Mutating a nanobody against a large repetitive protein from Salmonella enterica

The target was the large repetitive protein of Salmonella enterica, possibly a single domain of it: MPKNVVISEDGASISGTAEPGSAITIATPDGTPLGSGKADGEGHFTLPLVPAQTNGEQVTVTATDSANNVSPPTTAQAPRYHRPG

The starting nanobody, numbered sequentially rather than by an antibody scheme, was: QVQLVESGGGLVQAGGSLRLSCAASGNLGSINVVGWYRQTPGSQRELVATIILYKSSSAGNTNYVDSVKGRFTISGDNAKNTVYLQMSSLKPEDTAVYYCNLKAINLRRESVYDYWGQGTQVTVSS

In silico complex, binder last:
């Protein structure tokens, strides 16, 4: 289960911890992909969100190990952030 | 509830090809992790290939065990709720019952639900 999941203030990245080496999948609750990667040997991940999440959206993170065991997802809320033009 | 129906198995000579299908129906997750497994009598089911499918996108991440890399391809068709396993360069050791597994990820409930098909026999003669 991913832990300590945090979205950056500009909504452009997400970080947290999971089982070392697990595949990390990041999506909106309706299943729109936002990013993917792997947790490192210490279980840390920091991954870009594409597109950036800037309107208070819910973002979910799942971890899947090499034996295809899928963790329950963890949810975090994106910031409300608008950069003036 | 999700139901899975495998098809496409049969008898084929070594070096040949088969395409397995796994048709899913019912209340799928926002994200679905679909895997093909295979089993011979007296052994545990072994993972063959996986694909991660997003309900809102056609893109999916694939993974394969070493023994099938370069010979098997897993793919999805979101419009048909179907996952395929294209098997090429088949060997007698690929003979097994092939099972489709779907792990439905419900992001709102933070839950994972696991479903299995009935299996389809693949027999590769020498």
């Amino acid at each position: 289960m991913p832990k300590n999941v945090v979205i950056s203030e500009d909504g452009a990245s997400i970080s947290g911890t999971a089982e070392p080496g697990s595949a990390i999948t990041i999506a909106t609750p309706d299943g729109t992909p936002l990013g993917s990667g792997k947790a490192d040997g210490e279980g840390h991940f920091t991954l870009p969100l594409v597109p950036a999440q800037t309107n208070g959206e819910q973002v979910t993170v799942t971890a899947t190990d090499s034996a295809n065991n899928v963790s329950p997802p963890t949810t975090a809320q994106a910031p409300r952030y608008h950069r003036p033009g | 509830q999700v139901q899975l129906v495998e098809s496409g198995g049969g008898l084929v000579q070594a070096g040949g090809s088969l395409r397995l299908s796994c048709a899913a129906s019912g209340n799928l997750g926002s994200i679905n992790v679909v895997g093909w497994y295979r089993q011979t009598p007296g052994s545990q089911r072994e993972l063959v290939a996986t694909i991660i499918l997003y309900k809102s996108s056609s893109a999916g991440n694939t993974n394969y065990v070493d023994s099938v890399k370069g010979r098997f391809t897993i793919s999805g068709d979101n419009a048909k709720n179907t996952v395929y396993l294209q098997m090429s360069s088949l060997k007698p050791e690929d003979t097994a019952v092939y099972y489709c597994n779907l792990k439905a990820i419900n992001l709102r409930r933070e839950s994972v639900y696991d479903y299995w098909g009935q299996g389809t026999q693949v027999t590769v003669s020498s």

Every structure and every change in binding came from computation, not measurement.

The first variant changed K to S at position 103, in the binder's CDR3, and the predicted effect was negative. A long, charged side chain became a small, neutral one, but neither version could be placed reliably on the target, so contacts could not explain the result. The starting sequence remained the working design.

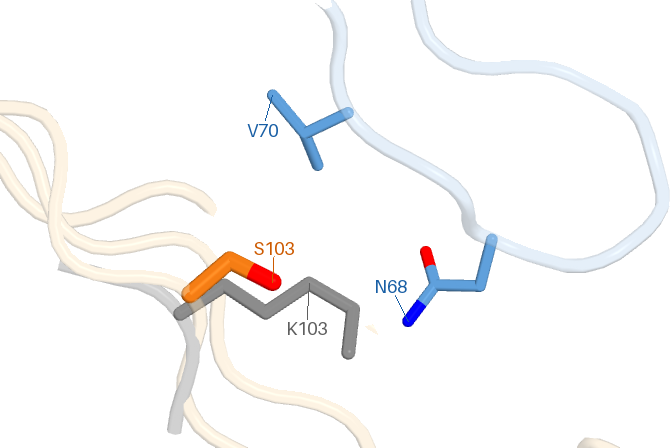
K to S at binder position 103, with the old side chain in gray, the new one in orange, and target residues N68 and V70 in blue. In every panel, a dashed line is a polar contact in that particular model; the text counts only contacts that most of the models share.

Next came T to V at position 50, in CDR2, together with K to F at position 103. This variant was inferior by the score and was dropped. Both mutations made the binder more hydrophobic, but its placement stayed uncertain, and neither could be singled out as the cause.

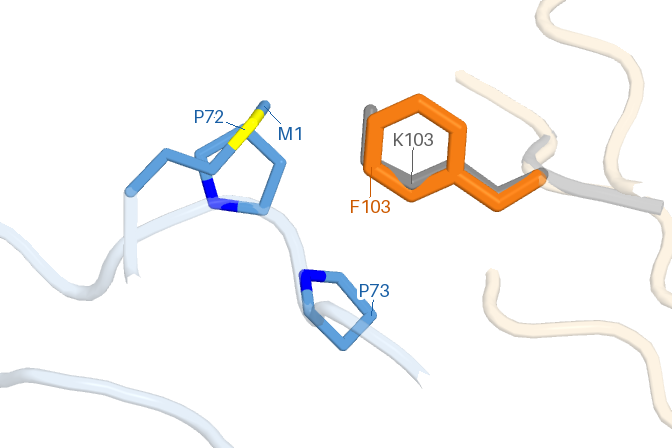
K to F at position 103, with the old binder laid onto the new pose, near target residues M1, P72 and P73.

Changing T to Y at position 50 had a positive predicted effect. Where there had been no dependable binding mode, Y50 now lay against target residues T64, S66 and N68 and hydrogen bonded to the backbone of the target's D65. Tyrosine probably suited this polar stretch because it offered both a broad ring to cover small side chains and a hydroxyl to reach the backbone. This became the working design.

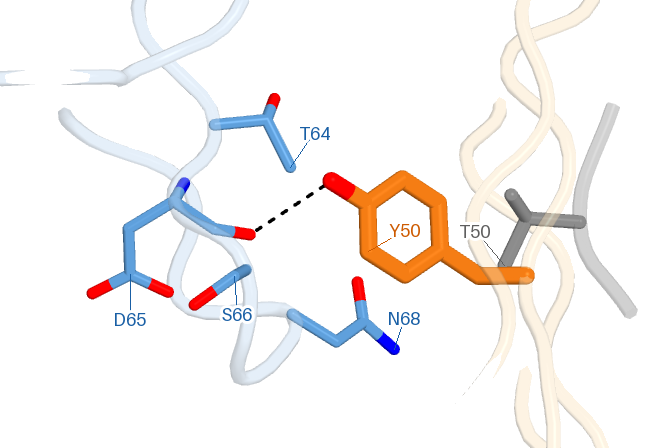
T to Y at position 50, beside target residues T64, D65, S66 and N68.

With R to D at position 108, in CDR3, the predicted effect was strongly negative. R108 had rested against the target's P29, whereas the variant had no reliable placement. Aspartate may have been too short to cover the proline, and its charge may have been repelled by the target's neighboring D30. R108 was kept.

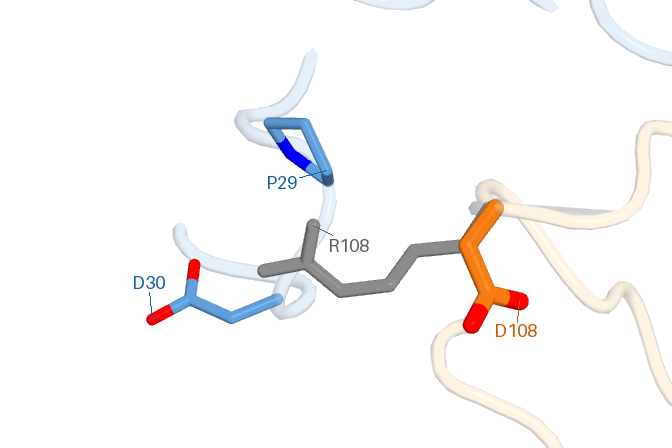
R to D at position 108, near target residues P29 and D30.

A variant combining Y to T at position 50 with K to Y at position 103 was far inferior by the score. Y50 had engaged the target's T64 to N68 stretch, and K103 had lain along target residues N68 and V70. With both replaced, the binding mode became uncertain again. Undoing the earlier gain was a likely cause, though the share of Y103 was unknown. Neither mutation was retained.

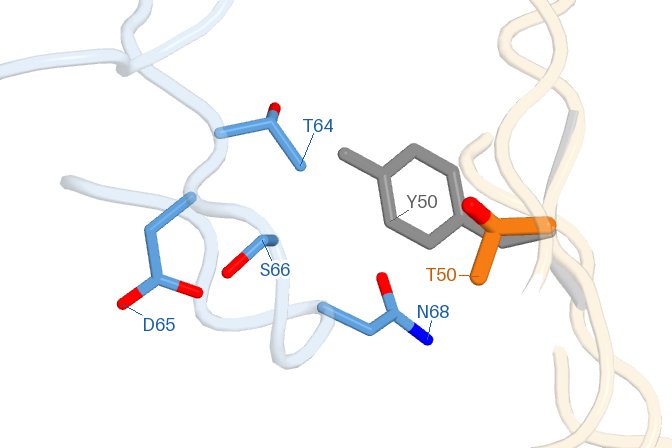
Y to T at position 50, with the variant laid onto the earlier design's pose, beside target residues T64, D65, S66 and N68.

The next pair was Y to L at position 54, in CDR2, and I to V at position 105, in CDR3. It was superior by the score, and both mutations entered the working design. L54 met target residues T25 and P33 just as tyrosine had, while V105 kept isoleucine's contact with the target's P73 but not with its V70. Smaller aliphatic side chains may have fitted more easily, but the contacts showed no obvious gain, and the credit could not be divided.

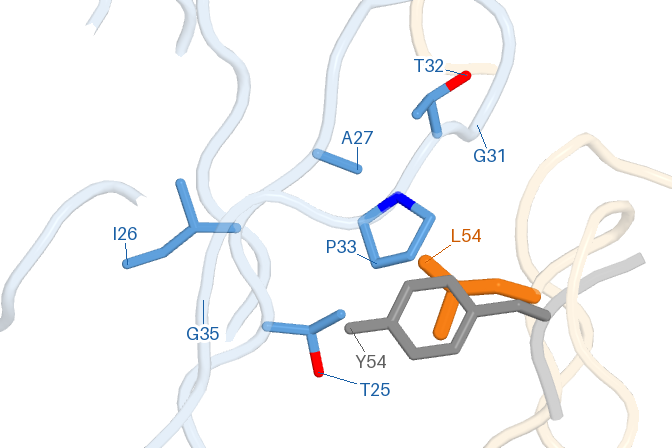
Y to L at position 54, with nearby target residues including T25, A27, G31 and P33.

Mutating S to L at position 111, in CDR3, had a large negative predicted effect. Serine had only grazed the target's P73, yet with leucine the nanobody could no longer be positioned with confidence. So light a contact did not explain the loss, although the loop may have needed a small or polar residue to hold its shape. S111 stayed.

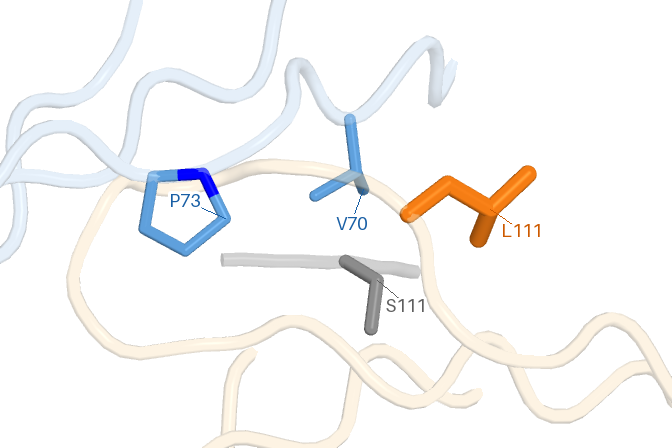
S to L at position 111, with the variant laid onto the earlier design's pose, near target residues V70 and P73.

In CDR1, S to I at position 30 gave a positive predicted effect. Serine had just brushed target residues P29, D30 and G31, whereas isoleucine settled against P29 and T60. Elsewhere, the binder's L107 left the target's T60, and its E110 lost a hydrogen bond to the target's T75. Covering the proline ring and threonine with a branched hydrophobic side chain apparently outweighed those losses. I30 was carried forward.

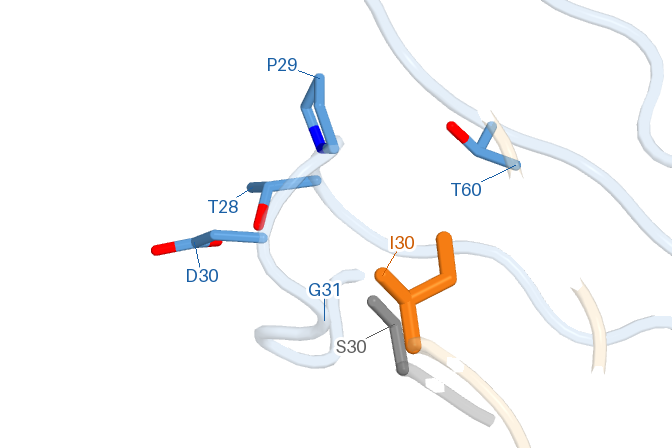
S to I at position 30, among target residues T28, P29, D30, G31 and T60.

Y to F at position 50 was then paired with V to I at position 112, in CDR3. By the score, the variant was far inferior, and it was discarded. F50 still met target residues T64, S66 and N68 but had no hydroxyl to bond to the D65 backbone. I112 kept valine's contact with the target's V70 and also reached S71 and P72.

Elsewhere, binder residues I30 and L107 gained contacts with the target's G31 and T60 respectively, the E110 hydrogen bond returned, and V105 lost a contact it had by then made with the target's T62. The missing hydroxyl was a plausible cause, but the bulkier I112 could also have shifted CDR3. Added contacts did not guarantee better predicted binding.

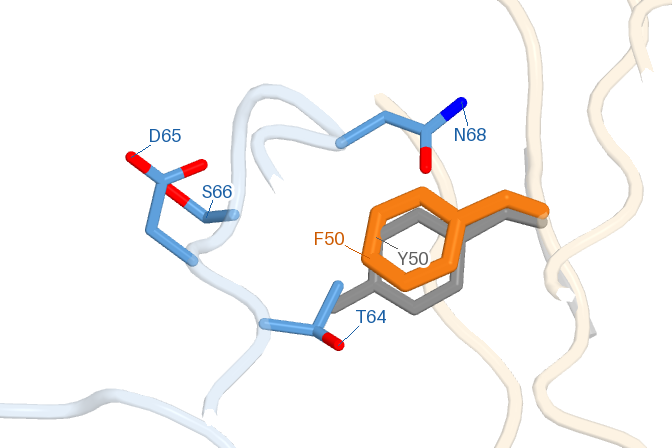
Y to F at position 50, beside target residues T64, D65, S66 and N68.

For S to F at position 56, in CDR2, the predicted effect was negative. The backbone of S56 had hydrogen bonded to that of the target's G31, while F56 found no lasting contact. The binder's L107 gained the target's T60, but V105 lost the target's T62. The large ring probably disturbed the loop geometry that let the backbones pair, so serine was retained.

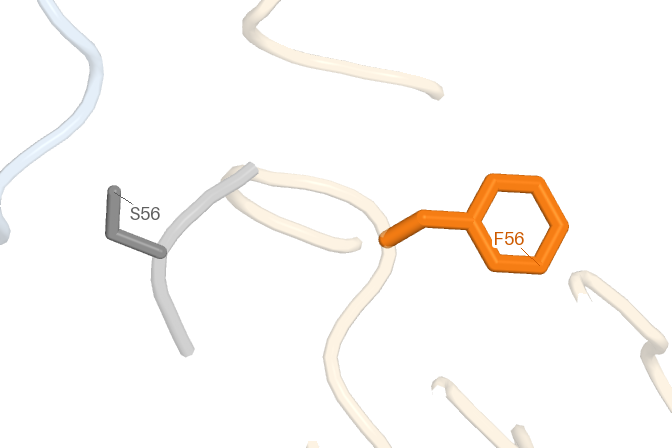
S to F at position 56, with the old binder laid onto the new pose and no target residue close enough to draw.

The variant with V to N at position 105 was much inferior by the score. Valine had sat against target residues T62 and P73, and asparagine left no trustworthy model of the complex. The two are similar in size, which suggested that this patch preferred a nonpolar side chain, such as valine or the earlier isoleucine, to an amide needing hydrogen bond partners. V105 stayed.

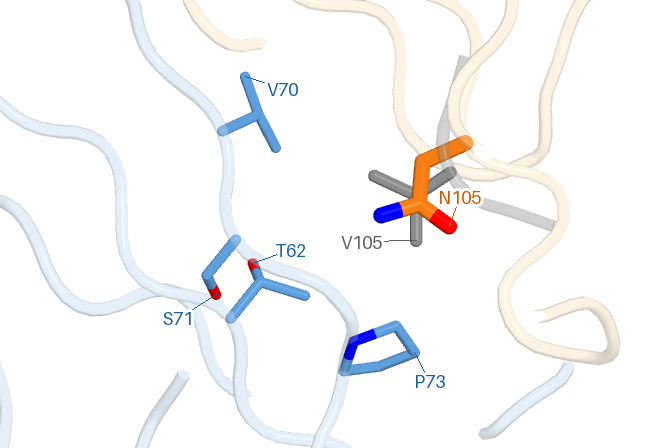
V to N at position 105, near target residues T62, V70, S71 and P73.

Changing G to S at position 35, in CDR1, had a negative predicted effect. Glycine had scarcely reached the target's N68, whereas serine hydrogen bonded to it, and the binder's V33 gained contact with the target's T64. These gains did not explain the outcome, though serine may have crowded an already well-surrounded asparagine. Glycine was kept.

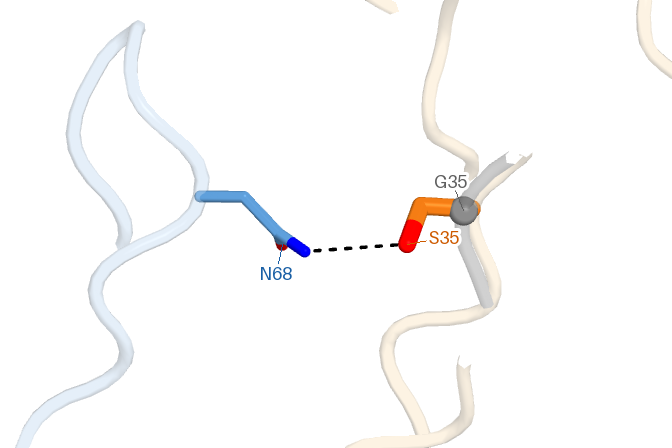
G to S at position 35, beside target residue N68.

Also in CDR1, V to K at position 33 proved far inferior by the score. V33 had made a hydrophobic contact with the target's V70, and the lysine variant could not be placed reliably. A long, charged side chain was probably costly to bury there. The working design was unchanged.

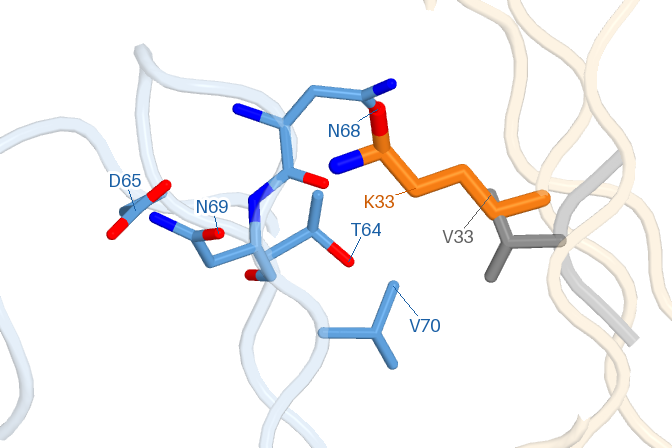
V to K at position 33, near target residues T64, D65, N68, N69 and V70.

The predicted effect of N to R at position 106, in CDR3, was about neutral. Both side chains only skimmed the target's P73, consistent with a position that contributed little directly. Binder residues L107 and E110 picked up contacts with the target's T60 and P73 respectively, without evident benefit, and N106 remained.

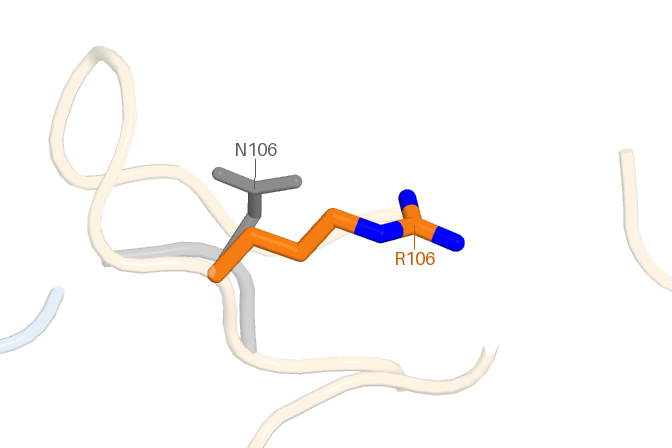
N to R at position 106, with no target residue close enough to draw.

Two CDR3 mutations, L to M at position 107 and V to K at position 112, together had a strongly negative predicted effect. Leucine had touched target residues P29 and P73, while methionine kept P29 and exchanged P73 for Q58 and T75. K112 lost valine's contact with the target's V70 and found no stable replacement. Binder residues I31 and L54 gained the target's A27, and Y50 now leaned on the target's D65. Lost hydrophobic contact at V70 and P73 may have mattered more, but the mutations were not tested separately. Both were dropped.

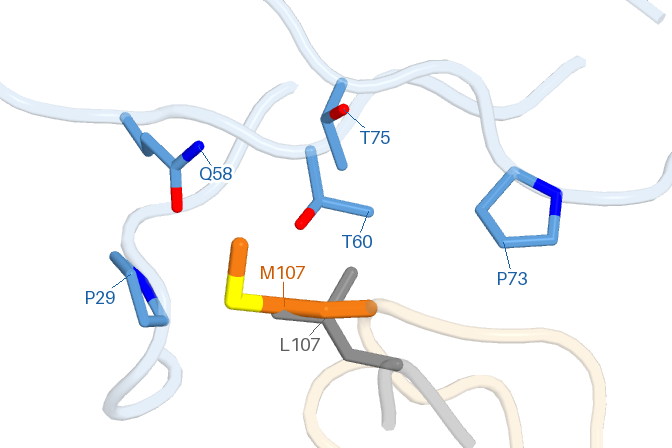
L to M at position 107, among target residues P29, Q58, T60, P73 and T75.

S to L at position 111 was tried again, now with I30 in the working design, and was far inferior by the score. As before, serine's glancing contact with the target's P73 gave way to an uncertain binding mode. The repeat supported a role in loop shape without establishing it, and serine stayed.

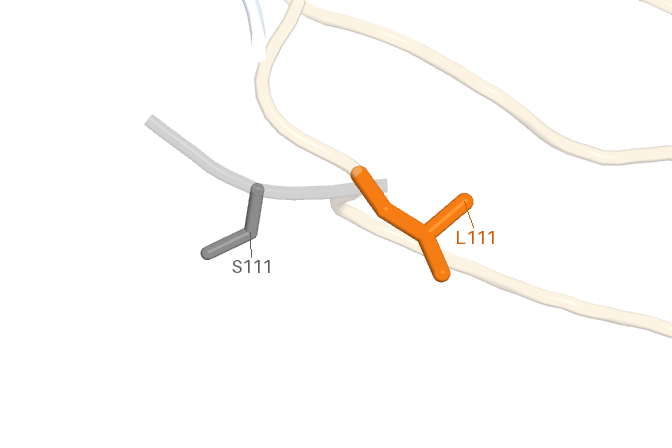
S to L at position 111, with the variant laid onto the earlier design's pose and no target residue close enough to draw.

Combining I to S at position 30 with Y to T at position 50 had a large negative predicted effect, and the pair was rejected. In place of isoleucine's contacts with target residues P29 and T60, S30 only brushed P29, D30 and G31. T50 retained the target's N68 but lost T64, S66 and the bond to D65. The binder's K103 also lost N68, while its L107, R108 and E110 gained the target's T60, P29 and P73 respectively. The result fitted the earlier benefit of each larger side chain on its own.

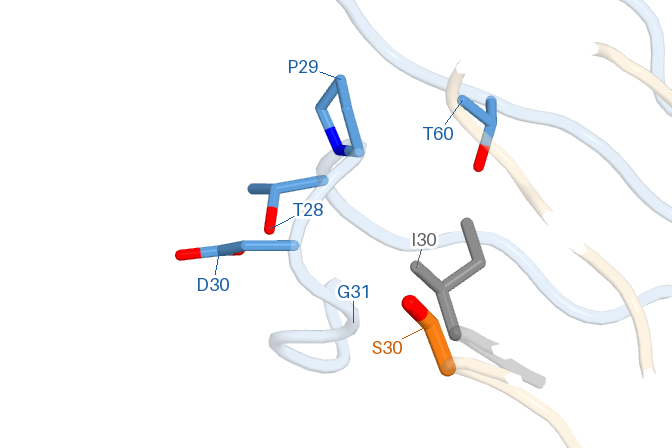
I to S at position 30, among target residues T28, P29, D30, G31 and T60.

The best design overall carried S to I at position 30, T to Y at position 50, Y to L at position 54 and I to V at position 105. It was far superior to the start by the score, with a confidently predicted interface.

Its sequence was: QVQLVESGGGLVQAGGSLRLSCAASGNLGIINVVGWYRQTPGSQRELVAYIILLKSSSAGNTNYVDSVKGRFTISGDNAKNTVYLQMSSLKPEDTAVYYCNLKAVNLRRESVYDYWGQGTQVTVSS

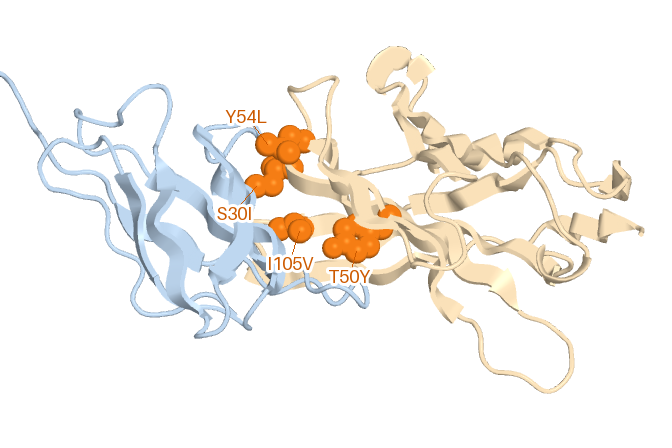
The whole final complex, with the target in pale blue, the binder in pale orange and the side chains that differ from the start as orange spheres.

The predictions favored a binder that surrounded the target's T64 to N68 stretch with close contacts and hydrogen bonds. Tyrosine at position 50 was central, probably through both ring and hydroxyl. In the final model, binder residues Y37 and N101 hydrogen bonded to the target's N68, while L47 and K103 lay against it.

Around that core, they favored aliphatic side chains on the target's prolines, threonines and valine: I30 on P29 and T60, L54 on T25 and P33, V105 on T62 and P73, L107 on P29 and P73, and V33 and V112 on V70. Single mutations supported this at positions 30, 33 and 105, while the rest relied on paired mutations and modelled contacts.

They also favored leaving the binder's G35, S56 and S111 small, with S56 pairing with the target's backbone at G31. The changes to avoid for predicted binding were charged or polar side chains at the hydrophobic contacts, aspartate at position 108, and replacement of Y50 or K103.